Client: The target is the phage gp6-like head-tail connector protein from Rhodobacterales.

Target sequence: MPFVTVPELKAQLNLDHDLDDALLSHQIDAAEAHVASFIGAPLTDPLPAAIRQAVLMLAAYWYETRETAQAGGAPFAVPFGVHDILQPHRVWVV

Starting minibinder: QHRRIRNNLKLMFFLSRIAAEFLSEELLDDFFELAGGFSKSSIKSGIKFLKSLVSDDDIEDAADKYADEFEDEFGDVDIDEFYDLEDEAPQ

A model of the two together, with the target as the first chain:
Amino acid sequence: MPFVTVPELKAQLNLDHDLDDALLSHQIDAAEAHVASFIGAPLTDPLPAAIRQAVLMLAAYWYETRETAQAGGAPFAVPFGVHDILQPHRVWVV
Amino acid sequence: QHRRIRNNLKLMFFLSRIAAEFLSEELLDDFFELAGGFSKSSIKSGIKFLKSLVSDDDIEDAADKYADEFEDEFGDVDIDEFYDLEDEAPQ
């Protein structure tokens, strides 16, 4: 179950149609998985605001670049700034 | 809509990098509680929050430091809009 919702992302994107809801859901799922992998821990309730923001921005970025990712590989480039706001939440490996 | 990333999203990535320079974990979470999303009003709110904790000179130095890398990644960004929004943000 996602912590960031499709309606929430659509509000940020100012989308007034439902044509991309499945794509948005996919991009949210991918973003949450990436963020959990980067911080080294599962996402939990309550979600810290910086983590929720990183998920929102990643999902939006991947949604908006979906047609430019034509190499057929994973279009999962992480933009400038995302890992930096997640860094304080990283679990140190001891 | 163009297949380009909207400028406000690009600017929020930029602002997020600047915020991460100065704010610890708890303050960064507070920052995004106030300035979540990527609208113009979110960007202005985030800049206002930073100005309450960090001098204008330090914010501009960080922006200048990261500007080249940011423009390399987002080559069609209007980074002058960040500085315009900073001037518009109340203290």

Consultant: No binder here has been made or tested; all structures and binding effects are predictions.

Client: Do R4N and F13M impair binding to the target?

Consultant: No, they improve predicted binding, and this design becomes the current lead. Binder Met13 keeps phenylalanine's contacts with target Met57, Tyr61 and Pro79, dropping Val82, while binder Phe14 gains target Phe80. Binder Asn4 loses arginine's faint contact with target Glu64. Flexible methionine may fit better, but neither substitution is isolated.

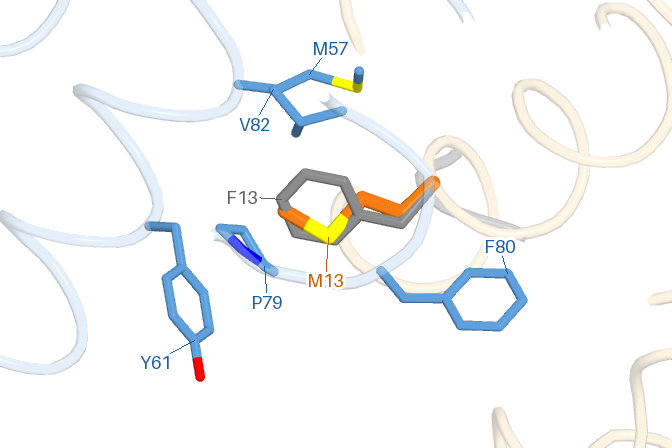
F13M near target Met57, Tyr61 and Pro79, with the old side chain gray, the new one orange and target residues blue. Only one of the repeated predictions is pictured each time, with dashes for its possible hydrogen bonds; the discussion ignores those that don't recur across predictions.

Client: I'm worried F38Y and E73S might wreck binding. Should I be?

Consultant: Yes, binding is predicted to worsen. Binder Tyr38 adds a hydrogen bond to target Gln12's backbone but leaves Leu56 and Met57. Binder Ser73 only grazes target Phe80, where glutamate lay against Pro79 and Phe80 and hydrogen-bonded to the latter's backbone. Serine is probably too short.

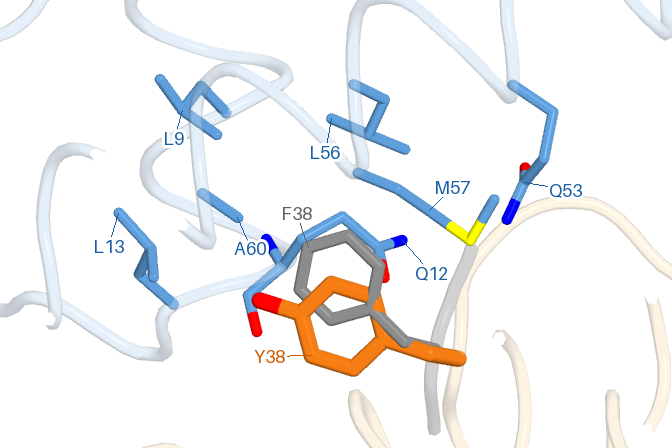
F38Y near target Gln12, Leu56, Met57 and Ala60.

Client: Do L28F and F70L undermine what the current lead does well?

Consultant: Yes, the predictions say they do. Binder residue 28 still meets target Ile85, and binder residue 70 still meets target Phe80. Contacts shift along the binder's first helix, but don't clearly explain the decline.

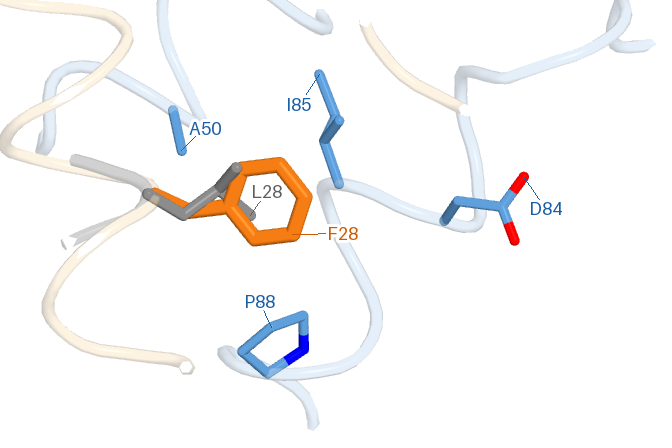
L28F near target Ala50 and Ile85.

Client: Do D29E and E73K impair binding?

Consultant: Yes, predicted binding is severely impaired, and no reliable bound arrangement emerges. In the current lead, binder Asp29 hydrogen-bonds to target His89 and Ala50's backbone, and binder Glu73 to target Phe80's backbone. Lengthening one side chain and reversing the other's charge may disrupt both sites.

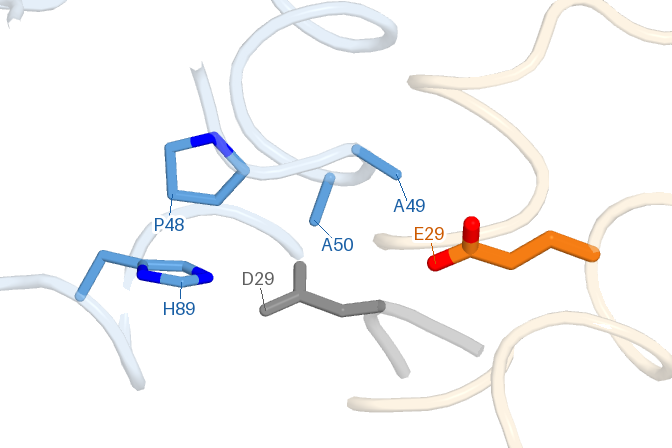
D29E, overlaid on the earlier design's pose, near target Ala50 and His89.

Client: Should I worry about M13F with R17L?

Consultant: Yes, expect weaker binding. Binder Phe13 regains target Val82. Binder Leu17 touches target Phe80, Gly81 and Asp84, but cannot form arginine's salt bridge to Asp84. That loss may matter, though the design also reverses part of an earlier gain.

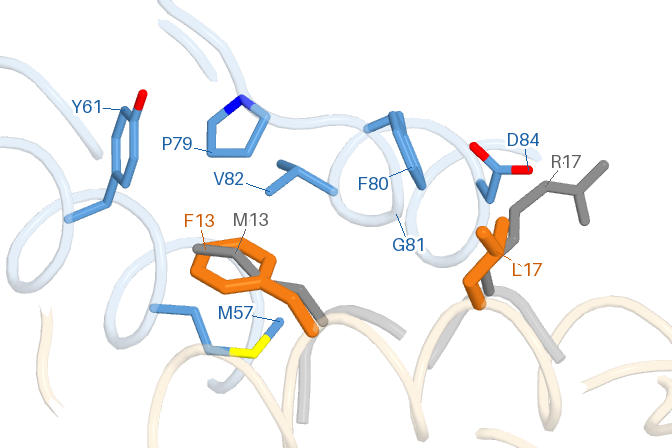
M13F and R17L near target Met57, Tyr61, Val82 and Asp84.

Client: Do F14L and R17Y undercut the current lead?

Consultant: Yes, they weaken modelled binding. Binder Leu14 scarcely reaches target Phe80, which phenylalanine rested against. Binder Tyr17 stays beside target Asp84 without the salt bridge. Both uncharged replacements for Arg17 accompany a decline, suggesting its charge is useful.

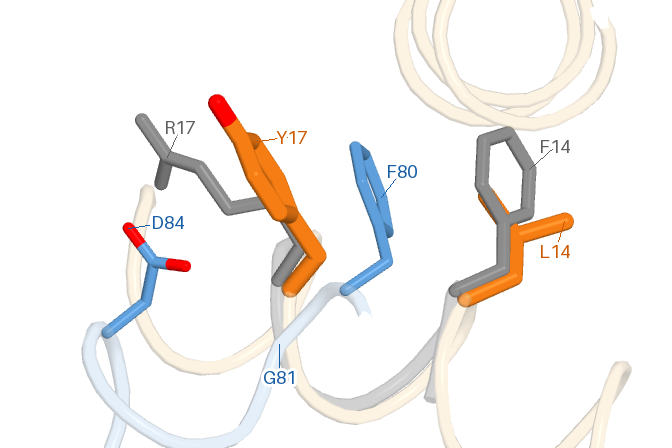
R17Y and F14L near target Phe80, Gly81 and Asp84.

Client: Do I5V and K10R harm binding?

Consultant: No, predicted binding improves, making this the current lead. Binder Lys10 had no lasting contact, whereas Arg10 lies against target Tyr61 and forms a salt bridge with Glu64. Binder Val5 keeps target Leu13 but lets go of Asn14. Arginine's longer reach plausibly helps, though the two act together.

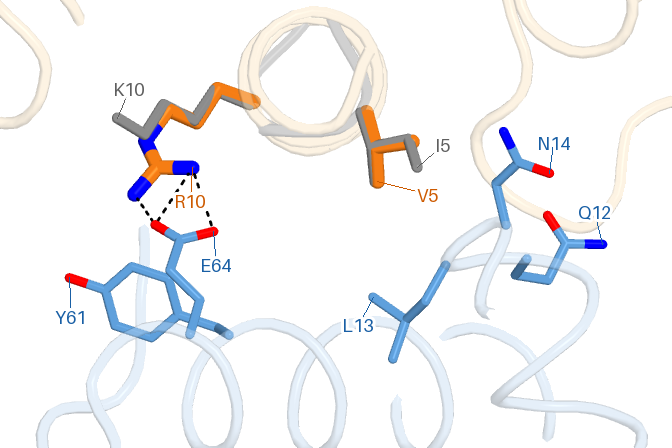
I5V and K10R near target Leu13, Asn14, Tyr61 and Glu64.

Client: I'm uneasy about Q1S and D61N. Should I be?

Consultant: No, they should enhance binding, according to the predictions, and both carry forward into the current lead. Neither binder position holds a steady contact with the target before or after, so contacts don't explain the gain.

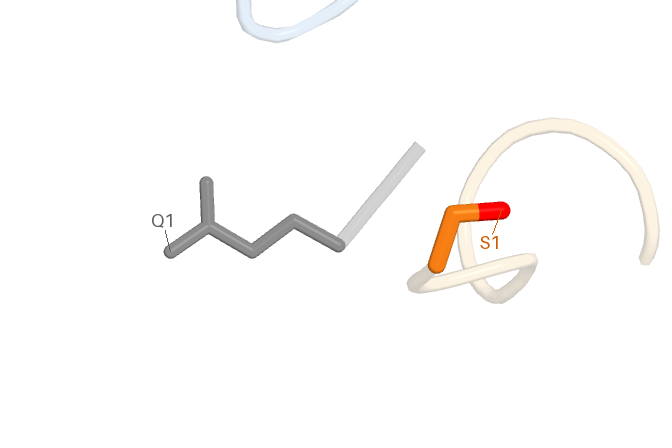
Q1S, with the old binder overlaid on the new pose and no target residue close enough to draw.

Client: Do L9F and E25Y undermine the current lead?

Consultant: Yes, computed binding falls. Binder Phe9 retains leucine's contacts with target Met57, Ala60 and Tyr61, and binder Tyr25 retains glutamate's with target Pro88 and His89. However, binder Met13 loses target Tyr61, and binder Leu28 loses target Ala50. The bulkier rings may displace their neighbors.

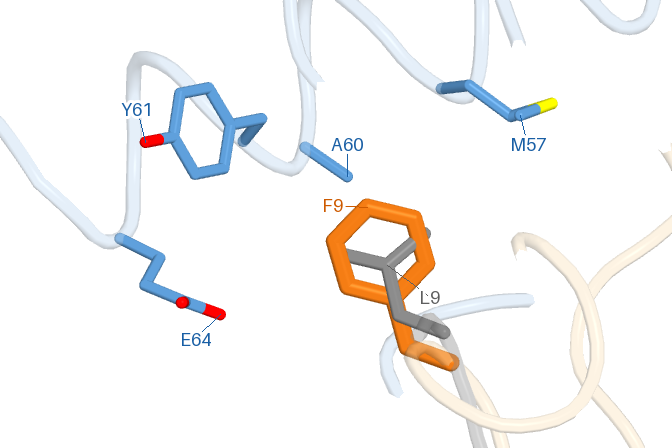
L9F near target Met57, Ala60 and Tyr61.

Client: Do R10H and E69W impair binding?

Consultant: Yes, binding is predicted to suffer. Binder His10, shorter and mostly uncharged, loses the salt bridge to target Glu64 and just brushes Tyr61. Binder Trp69 meets target Phe80 as glutamate did, while binder Phe14 loses that contact. The missing charge pair is a likely contributor.

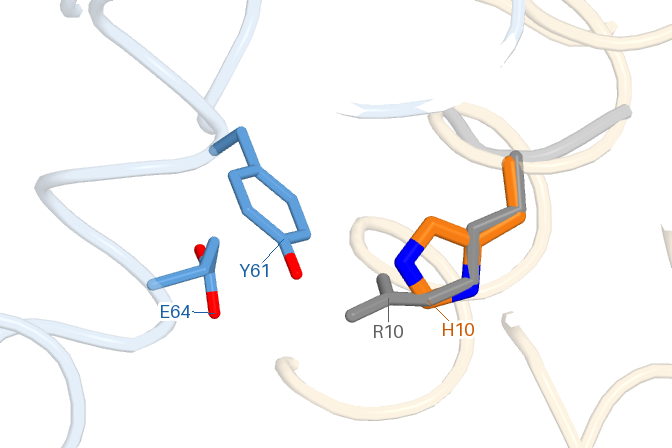
R10H near target Tyr61 and Glu64.

Client: Could V5I and D29M wreck binding?

Consultant: Yes, predicted binding is far worse. Binder Ile5 touches target Leu13 and Asn14, just as valine now does. Binder Met29 rests on target Pro48 and His89 but forfeits aspartate's hydrogen bonds to Ala50 and His89. Earlier leads tolerated Ile5, and both Asp29 replacements accompany large declines, so I infer this site favors a short hydrogen-bond acceptor.

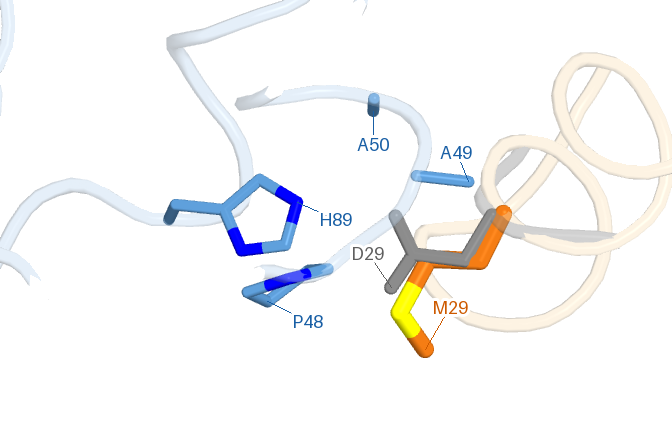
D29M near target Pro48, Ala50 and His89.

Client: Do L9M and F32R undermine the current lead's strengths?

Consultant: Yes, badly: the predictions yield no trustworthy complex. In the current lead, binder Leu9 sits against target Met57, Ala60 and Tyr61, and binder Phe32 covers target Ala49, Ala50, Gln53 and Ile85. Placing a charge on that largely nonpolar patch is probably costly, though Met9 may contribute.

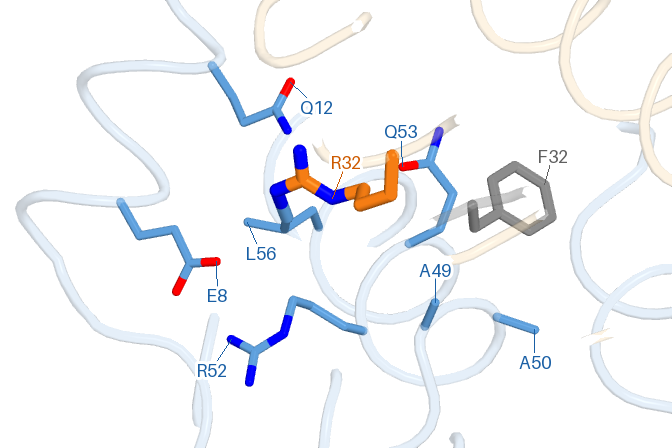
F32R near target Ala49, Ala50 and Gln53.

Client: Do R10Q and F32L weaken binding?

Consultant: Yes, modelled binding is weaker. Binder Gln10 makes no steady contact, again sacrificing the salt bridge to target Glu64. Binder Leu32 keeps phenylalanine's partners, but binder Ala20, Leu28 and Glu33 lose target Ile85, Ala50 and Ala49, respectively. A smaller side chain may support that region less well.

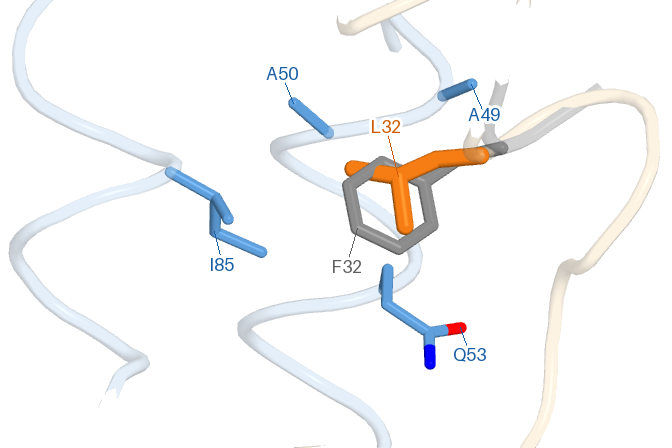
F32L near target Ala49, Ala50, Gln53 and Ile85.

Client: Should A20G and F32Y worry me?

Consultant: Yes, binding is expected to worsen. Binder Ala20 nestled against target Asp84 and Ile85; glycine hardly touches Asp84 and may also loosen the helix. Binder Tyr32 keeps phenylalanine's contacts, so any cost of its hydroxyl is unclear.

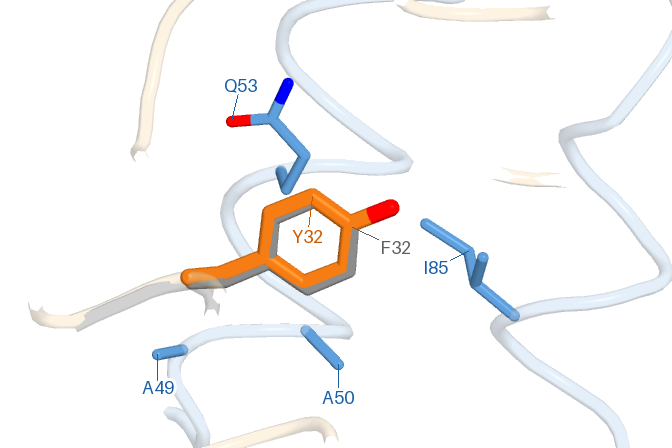
F32Y near target Ala49, Ala50, Gln53 and Ile85.

Client: Do E25A and D72A undermine the current lead?

Consultant: No, this design keeps pace in the predictions, without replacing it. Binder Ala25 loses glutamate's contact with target His89 and only skims Pro88. Binder residue 72 has no steady target contact either way.

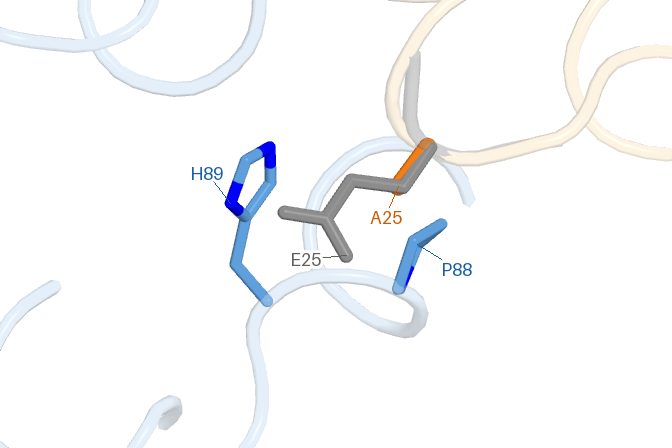
E25A near target Pro88 and His89.

Client: Do E25A and G75P impair binding?

Consultant: No, predicted binding is about the same, and the current lead stays. Binder Ala25 rests on target Pro88, again without His89, and binder loop position 75 makes no lasting contact as glycine or proline. Both designs suggest Glu25 is dispensable.

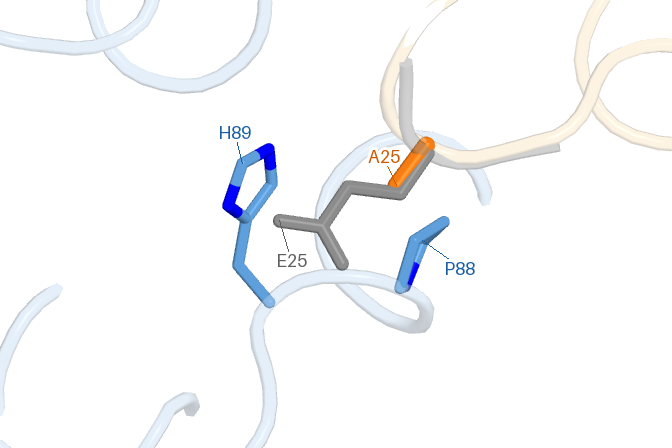
E25A near target Pro88 and His89.

Client: Which design is best overall?

Consultant: The one carrying Q1S, R4N, I5V, K10R, F13M and D61N. Its predicted binding is far better than the start's, with a confidently modelled interface.

Final sequence: SHRNVRNNLRLMMFLSRIAAEFLSEELLDDFFELAGGFSKSSIKSGIKFLKSLVSDDDIENAADKYADEFEDEFGDVDIDEFYDLEDEAPQ

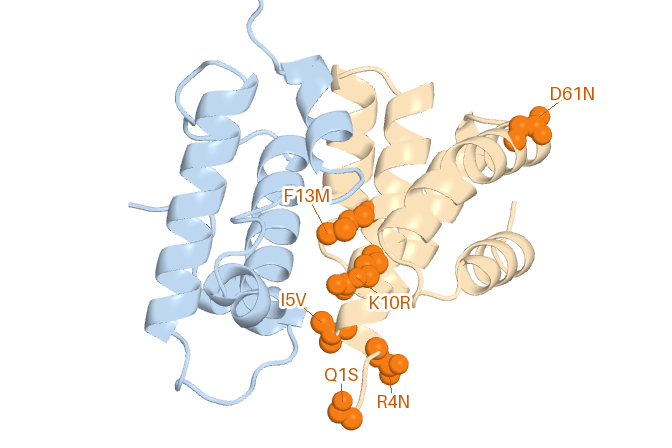
The final complex, with the target pale blue, the binder pale orange and side chains that differ from the start as orange spheres.

Client: What does this target want from a binder?

Consultant: The predictions favor nonpolar packing flanked by specific polar contacts, though paired substitutions leave individual roles inferred. Binder Leu9 and Met13 cover target Met57 and Tyr61. Binder Ala20, Leu28 and Phe32 surround target Ile85, and binder Phe38 meets target Gln12, Leu13 and Ala60. Target Phe80 gathers the binder's aromatic Phe14, Tyr66 and Phe70, along with Glu73, which hydrogen-bonds to its backbone.

Binder arginines at 6 and 10 pair with target Glu64, and another at 17 with target Asp84. Short binder Asp29 hydrogen-bonds to target Ala50 and His89.

Above all, the predictions argue against replacing binder Asp29 or putting a charge at 32. They also disfavor removing the salt bridges at binder positions 10 and 17, adding rings at 9 or 28, and shrinking residues 14, 20 or 73. Binder positions 25, 72 and 75 appear more forgiving.